# Side-chain edits in a minibinder designed against ferrochelatase

Target, ferrochelatase from Bacillaceae: MENWHNHTSLINVLSNRVKTAWDWLPYQGKDHALVIFTSHSLPGKQDTHHAFVKQFTELARLIAKQANITQWRIAYRSAGTHGGPWLGPDIKEVIEQEAQQGCQGLVVCELLSLTSNVETTFDIRFDIQPICRKWNIEFFQTAMLDDSFDFIMALKQIVLDKMALTSFLSK

Starting binder, 65 residues: SRPRRELMRAALRRRRHARESKDEYHRMRARGASWDELQEYKERASAEAQRLNGEFMRAFDAVNQ

Folding the sequences together gives this model.
């Protein structure tokens, strides 16, 4: 599905999820919190992924803008331990950097894993919980706390607008 | 109809749980709960939210069959 990173229905749902997760933090709009938009990493050198990174970053930018979030970053997760370079920056490295600069709160928004929300939620928590515990950072994952009905309806609209694919509506 | 009533009830349970769990989290933080206590509560609230989401999705499927 091409250009879905710009689809208005998807932006609406994800921005609302970000805002909802942000409301769990005690310091909305404070200098000590940020949103990290994340996706599974990809093997290979950084320049082989420039188009993906551009689309991913534009999606994150649109979501952050609509959610009225000015403090946000991109990070990638679950890079392999063998077999050469992986797309970065790694989410654990980003969190460590932000922690050293005084971060106290974090919203993690997974953008591109639509079919295994439970597994993705667990994988992200496994990756970041030890770091957040070490630095006493409160954190929230957007998929964990949100109404999935609006997300499913947004996916249906994307399919109706762009293509006749049914794989994105799997339950 | 029964399938639509079940869908509405499932949606309301989800929304109520989301509101109540956020309110309790804020009260726990205001009372000085530790990072570990807050994290444990979030994990329990998330697990229940996932269960309620499963009920909602099954009810949604039933209406669309």
């Amino acid at each position: 599905m091409e250009n879905w990173h710009n689809h208005t229905s998807l932006i609406n749902v994800l921005s609302n999820r970000v805002k909802t997760a942000w409301d769990w933090l005690p310091y909305q709009g404070k200098d000590h919190a940020l949103v990290i938009f994340t996706s599974h990493s990809l093997p290979g050198k950084q320049d082989t992924h420039h188009a993906f990174v551009k689309q991913f970053t534009e999606l994150a930018r649109l979501i952050a803008k609509q959610a009225n979030i000015t403090q946000w970053r991109i990070a990638y997760r679950s890079a392999g331990t063998h077999g050469g370079p992986w797309l970065g920056p790694d989410i654990k490295e980003v969190i460590e950097q932000e922690a050293q600069q005084g971060c106290q709160g974090l919203v993690v928004c997974e953008l591109l894993s639509l079919t295994s929300n439970v597994e993705t939620t667990f994988d992200i928590r496994f990756d970041i919980q030890p770091i957040c515990r070490k630095w006493n950072i409160e954190f929230f994952q957007t998929a964990m706390l949100d109404d999935s009905f609006d997300f499913i309806m947004a996916l249906k609209q994307i399919v109706l607008d762009k293509m006749a694919l049914t794989s994105f509506l799997s339950k | 109809s029964r399938p639509r009533r079940e869908l509405m009830r499932a949606a309301l349970r989800r929304r109520r749980h989301a509101r109540e769990s956020k309110d309790e989290y804020h009260r726990m933080r205001a009372r000085g709960a530790s990072w570990d206590e807050l994290q444990e509560y979030k994990e329990r609230a998330s697990a229940e939210a996932q269960r309620l989401n499963g009920e909602f999705m099954r009810a949604f499927d039933a209406v669309n069959q």

The site on the target comprised a patch around Trp24, a strand from Glu138 to Phe140, a helix bearing Arg125, Gln129 and Arg133, and a stretch from Ala143 to Lys156 that mixed hydrophobic and charged residues. The binder met it with two helices, the first facing mainly Trp24 and the second running along the site.

All structures and binding outcomes were computed, not measured. Each mutant was made from, and compared with, the best design at that point, termed the parent sequence.

## Gln50→Lys and Phe56→Gln

Relative to the starting design, Gln50→Lys with Phe56→Gln strengthened the predicted association. On the second helix, Gln50 had grazed target Val118 and Thr121, and Lys50 only grazed target Ala143. Gln56 lay against target Phe149, as the phenylalanine had. Elsewhere, binder Ser21 gained packing with target Trp24, while binder Asp36 lost packing with target Arg133. These contacts did not clearly explain the gain. Both edits were carried forward.

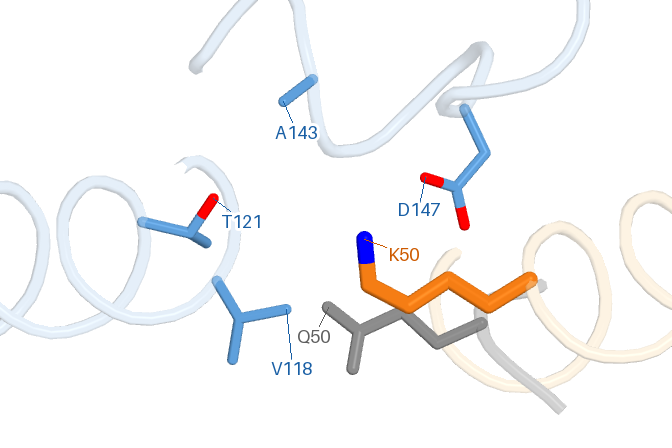
Gln50→Lys with target Val118, Thr121 and Ala143, showing the old side chain in gray, the new in orange and target residues in blue. Only one of the repeated predictions is pictured each time, with dashes for its possible hydrogen bonds; the discussion ignores those that don't recur across predictions.

## Arg29→His and Phe60→Tyr

Arg29→His with Phe60→Tyr was predicted to favor complex formation. On the first helix, His29 stayed against target Pro26, replaced a salt bridge to target Glu138 with a hydrogen bond, and lost a bond to the target Trp24 backbone. Near the binder's C-terminus, Tyr60 kept its ring against target Phe149 and Met153 and added a hydrogen bond to target Lys156. Adding a hydroxyl without sacrificing packing may have helped, although neither edit was tested alone. Both entered the parent sequence.

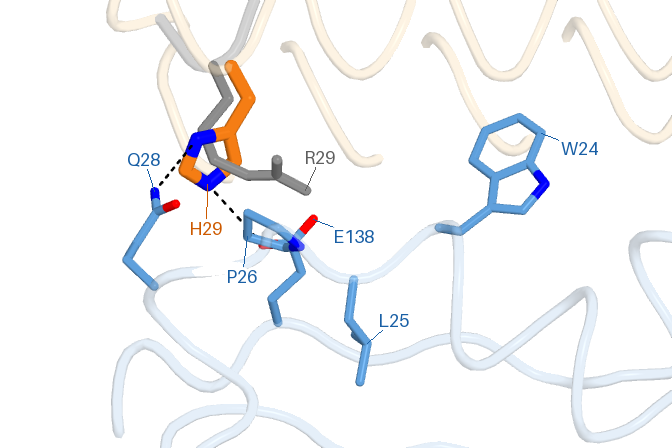
Arg29→His with target Trp24, Pro26 and Glu138.

## Tyr25→Phe and Tyr60→Ala

Predicted binding strength for the Tyr25→Phe, Tyr60→Ala mutant was far lower than for the parent sequence. Binder Tyr25 had rested against target Trp24 and Glu138, hydrogen-bonding to the latter. Phenylalanine lacked the hydroxyl for that bond, and Ala60 lacked the ring that had covered target Phe149 and Met153. The mutant could not be placed reliably, perhaps because two distant anchors were weakened together.

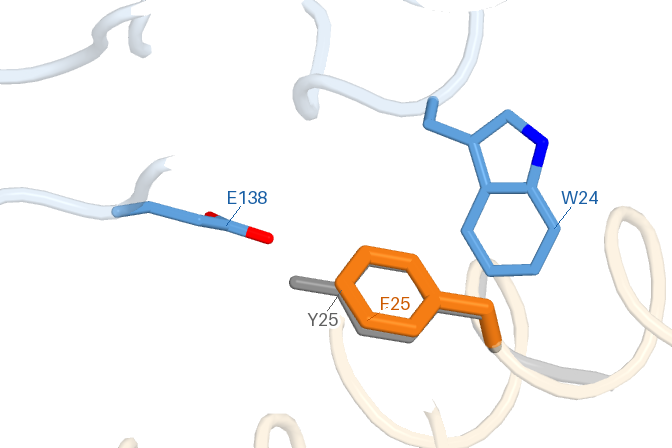
Tyr25→Phe overlaid on the parent pose, with target Trp24 and Glu138.

## Lys42→Arg and Ser46→Glu

Relative to the parent sequence, Lys42→Arg with Ser46→Glu weakened the modelled association. On the second helix, Arg42 reproduced the lysine's packing with target Trp24 and Phe140 and its bond to the target Phe139 backbone. Ser46 had touched target Met144 and bonded to its backbone, whereas Glu46 paired with target Arg125. The new salt bridge may have been a poor exchange for serine's close fit.

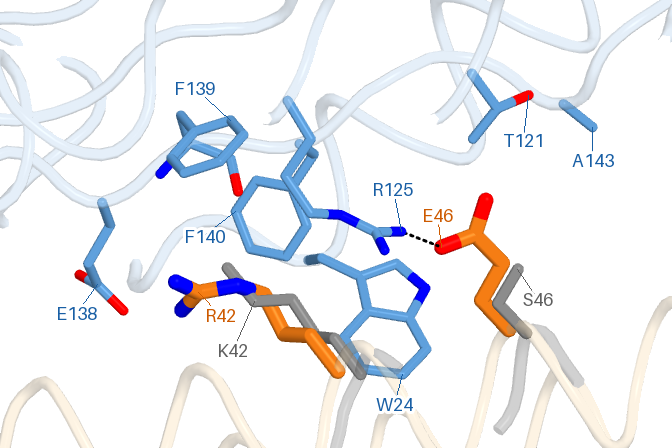
Lys42→Arg and Ser46→Glu with target Trp24, Arg125, Phe139 and Phe140.

## Ala49→Met and Lys50→Trp

Ala49→Met with Lys50→Trp left predicted complex formation essentially unaffected. Met49 packed against target Leu145, which alanine had only brushed. Lys50 lay against target Asp146 in the parent sequence, but Trp50 spread over target Ser116, Asn117, Val118 and Ala143, bonding to the Ala143 backbone. Binder Arg14 traded its salt bridge to target Asp150 for neighboring contacts. The added bulk brought no net benefit, and neither edit was kept.

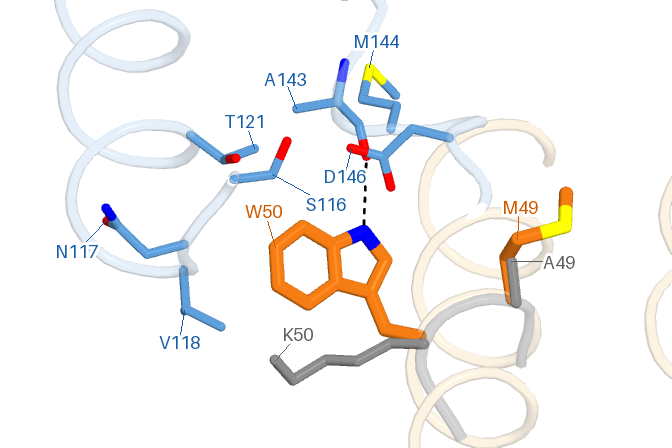
Lys50→Trp and Ala49→Met with target Ser116, Val118, Ala143 and Asp146.

## Lys22→Ile and Gln56→Met

Computed binding strength for the Lys22→Ile, Gln56→Met mutant was lower than for the parent sequence. Both hydrophobic replacements kept the old partners: target Asp23 and Trp24 for Ile22, and target Phe149 for Met56. The cost may have arisen elsewhere, as binder Trp35 lost packing with target Gln129 and Phe139, and binder Arg14 lost its salt bridge.

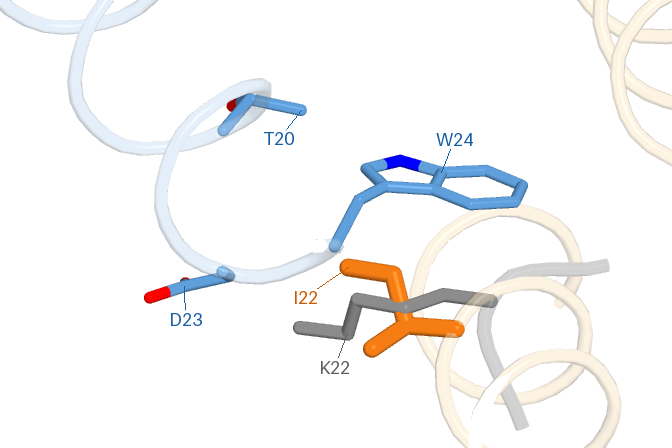
Lys22→Ile with target Thr20, Asp23 and Trp24.

## Glu43→Trp and Ala49→Gln

Relative to the parent sequence, Glu43→Trp with Ala49→Gln did not appreciably alter the predicted association. Glu43 had formed a salt bridge with target Arg125, whereas Trp43 lay across target Thr121, Arg125, Gln141 and Met144. Gln49 scarcely reached target Leu145. Broad packing plausibly compensated for the lost charge pair. The edits were not retained.

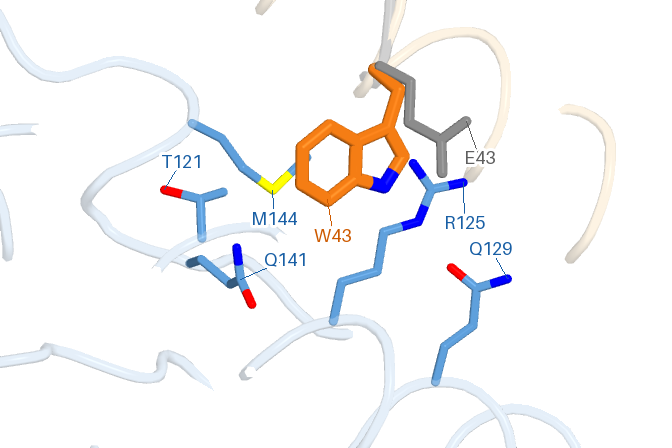
Glu43→Trp with target Thr121, Arg125, Gln141 and Met144.

## Lys42→Met and Glu43→Asp

Lys42→Met with Glu43→Asp was predicted to disfavor complex formation. Asp43 preserved the salt bridge to target Arg125. Met42 touched target Phe140 and Met144 but left target Trp24 and, lacking an amine, could not bond to the target Phe139 backbone. Position 42 therefore seemed the likelier source of the loss.

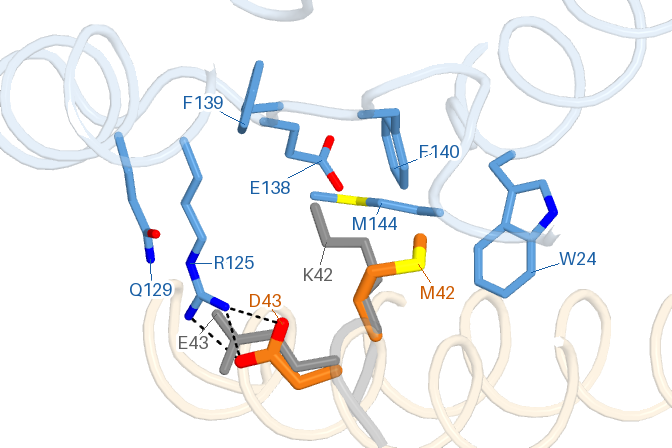
Lys42→Met and Glu43→Asp with target Trp24, Arg125, Phe139 and Phe140.

## Asp36→Tyr and Tyr41→Asp

Expected binding strength for the Asp36→Tyr, Tyr41→Asp mutant was far below that of the parent sequence. Early in the second helix, Asp36 had paired with target Arg133, and Tyr41 had leaned on target Trp24. No dependable arrangement of the complex emerged, so the lost charge pair and the lost aromatic contact both remained possible causes.

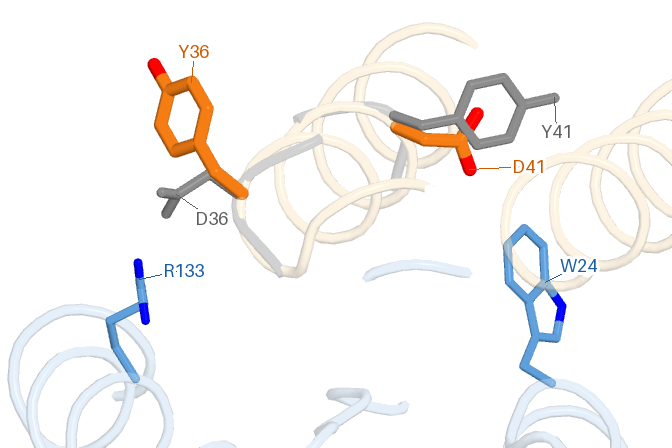
Tyr41→Asp and Asp36→Tyr overlaid on the parent pose, with target Trp24 and Arg133.

## His26→Asn and Glu43→Arg

Relative to the parent sequence, His26→Asn with Glu43→Arg greatly weakened the computed association. His26 had hydrogen-bonded to the backbone of target Asp23 and Trp24, whereas the shorter Asn26 made no lasting contact. Arg43 placed a positive charge beside target Arg125. Repulsion where there had been attraction probably compounded the loss of the backbone bonds.

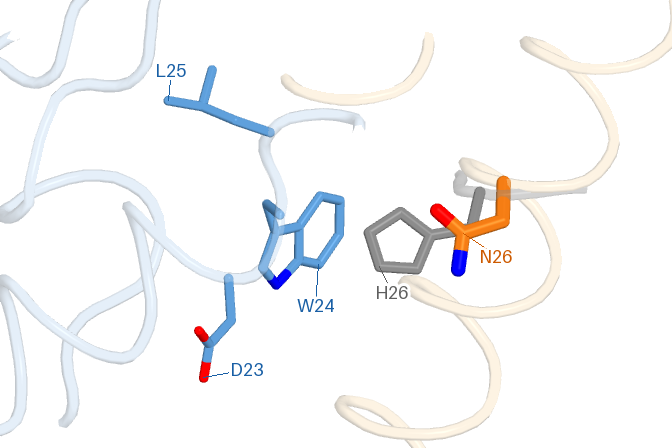
His26→Asn with target Asp23, Trp24 and Leu25.

## Tyr25→Arg and Lys50→Asn

Tyr25→Arg with Lys50→Asn was predicted to disfavor complex formation strongly. The edits removed the ring that met target Trp24 and Glu138 and the lysine beside target Asp146. The mutant's placement was too uncertain to assign new contacts. Since position 50 had accommodated tryptophan, the missing tyrosine was the more plausible cause.

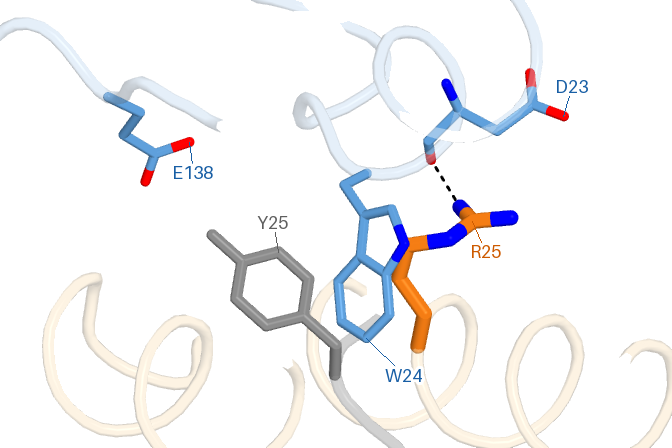
Tyr25→Arg with target Asp23, Trp24 and Glu138.

## Tyr25→His and Gln56→Arg

Modelled binding strength for the Tyr25→His, Gln56→Arg mutant was lower than for the parent sequence. His25 kept the contact with target Trp24, added a bond to its backbone and still bonded to target Glu138, but the smaller ring no longer packed against that glutamate. Arg56 stayed on target Phe149 and paired with target Asp150, which binder Arg14 relinquished. That salt bridge may thus have merely displaced another, while binder Asn53 lost its bond to the target Phe149 backbone.

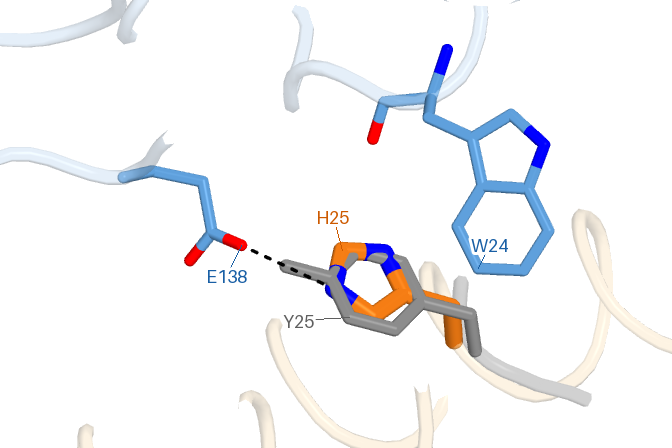
Tyr25→His with target Trp24 and Glu138.

## Glu43→Leu and Lys50→Arg

Relative to the parent sequence, Glu43→Leu with Lys50→Arg left the predicted association about the same. Leu43 touched target Arg125 without the former salt bridge, while Arg50 remained against target Asp146 and formed one there. The changes may have offset each other, or each mattered little. Neither was adopted.

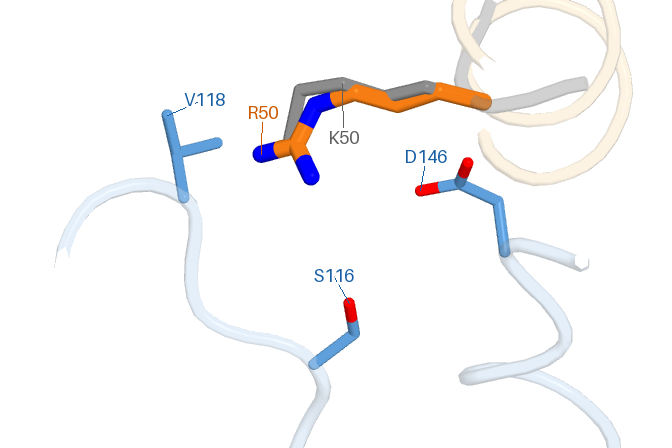
Lys50→Arg with target Ser116, Val118 and Asp146.

## Gln39→Lys and Glu43→Ser

Gln39→Lys with Glu43→Ser was expected to disfavor complex formation. Gln39 had contacted target Gln129 and Phe139, but Lys39 kept only Gln129. Ser43 gave up the salt bridge to target Arg125 and, unlike tryptophan or leucine, supplied no packing in its place. Both edits also made the binder more positive opposite an arginine-bearing helix, which probably did not suit it.

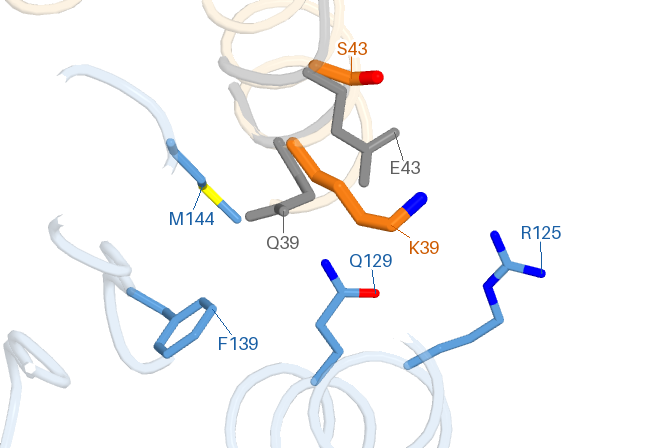
Gln39→Lys and Glu43→Ser with target Arg125, Gln129 and Phe139.

## Arg14→Ile and Ser46→Leu

Predicted binding strength for the Arg14→Ile, Ser46→Leu mutant was much lower than for the parent sequence. On the first helix, Ile14 lost the salt bridge to target Asp150 and found no stable partner. Leu46 touched target Met144 but lacked a hydroxyl to bond to its backbone. Binder Tyr60 also lost its bond to target Lys156, suggesting that the disturbance spread along the interface.

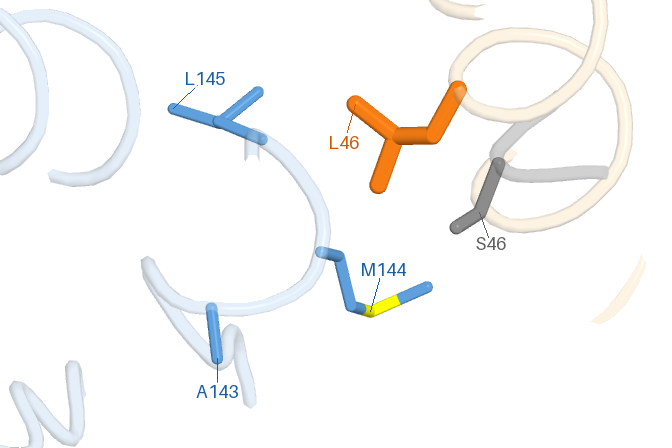
Ser46→Leu with target Ala143, Met144 and Leu145.

## Arg14→Leu and Gln56→Lys

Relative to the parent sequence, Arg14→Leu with Gln56→Lys weakened the modelled association. Leu14 rested against target Asp147 instead of pairing with target Asp150. Lys56 stayed on target Phe149 and formed a salt bridge with Asp147. This apparently did not make up for the missing arginine and for other losses, including the backbone bond from binder Asn53.

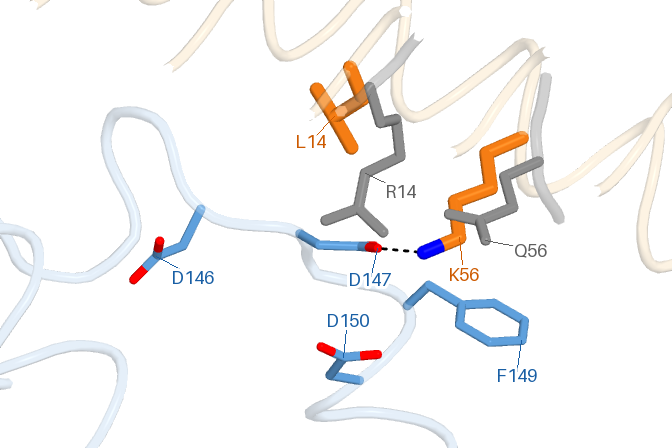
Arg14→Leu and Gln56→Lys with target Asp147, Phe149 and Asp150.

## Arg14→Lys and Gln39→Ile

Arg14→Lys with Gln39→Ile was computed to disfavor complex formation. Despite its charge, Lys14 did not pair with target Asp150 and only skimmed target Phe149, suggesting that arginine's reach mattered. The branched Ile39 kept target Gln129 but lost target Phe139. Nearby, binder Trp35 lost its packing with Gln129 and its bond to the target Ile137 backbone.

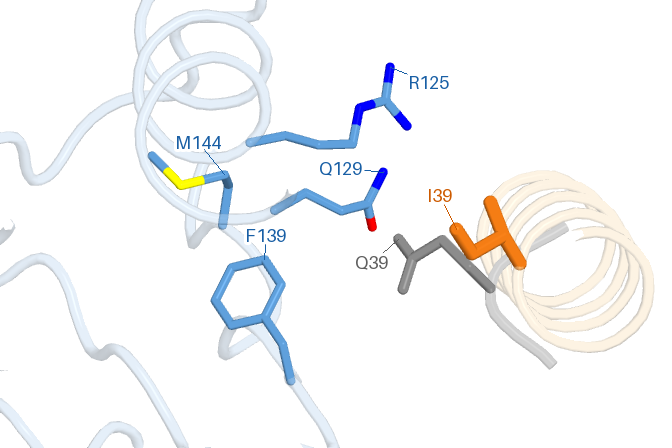
Gln39→Ile with target Arg125, Gln129 and Phe139.

## Asp36→Gln and Lys42→Ile

Predicted binding strength for the Asp36→Gln, Lys42→Ile mutant was lower than for the parent sequence. Neutral Gln36 reduced the salt bridge with target Arg133 to a glancing contact. Ile42 packed against target Trp24, Phe140 and Met144 but lost the bond to the target Phe139 backbone. As with methionine, hydrophobic contact there appeared insufficient to repay the polar losses.

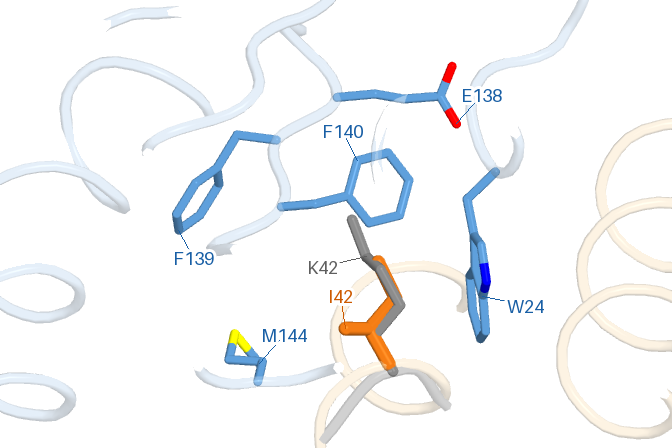
Lys42→Ile with target Trp24, Phe139, Phe140 and Met144.

## The best design and what the target favored

The best design carried Arg29→His, Gln50→Lys, Phe56→Gln and Phe60→Tyr. It was predicted to bind better than the starting design, and its interface was modelled with confidence.

Final sequence: SRPRRELMRAALRRRRHARESKDEYHRMHARGASWDELQEYKERASAEAKRLNGEQMRAYDAVNQ

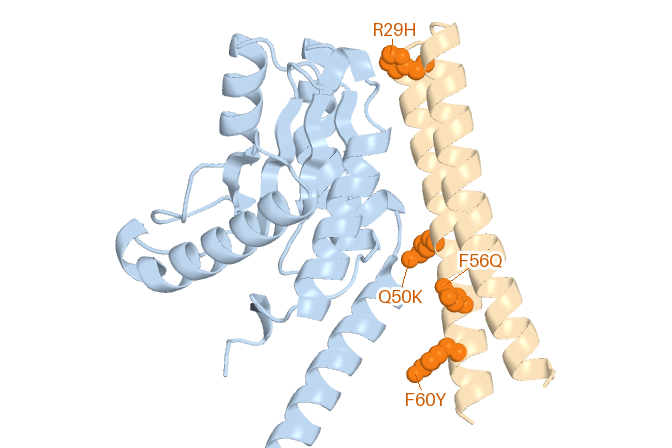
The final complex, with the target in pale blue, the binder in pale orange and side chains that differ from the start as orange spheres.

Because edits came in pairs, preferences at single positions remained inferences. The predictions favored binder aromatics that both packed and hydrogen-bonded: Tyr25 at target Trp24 and Glu138, His29 at target Pro26 and Glu138, and Tyr60 at target Phe149, Met153 and Lys156. Binder Trp35, never edited, did likewise around target Cys132 and Ile137, and binder Tyr41 added a ring against target Trp24.

They also favored side chains that bonded to the target backbone, namely binder His26, Lys42 and the small Ser46, along with glutamine at binder position 39. Favored charges complemented the surface, with binder Arg14 facing target Asp150 and binder Asp36 facing target Arg133. Binder position 43 accepted glutamate or a bulky residue able to pack against target Arg125, while positions 49 and 50 tolerated larger side chains without gain.

The predictions argued against removing the interface tyrosines, placing positive charge near target Arg125, or exchanging the polar side chains at binder positions 14, 39, 42 and 46 for hydrophobic ones.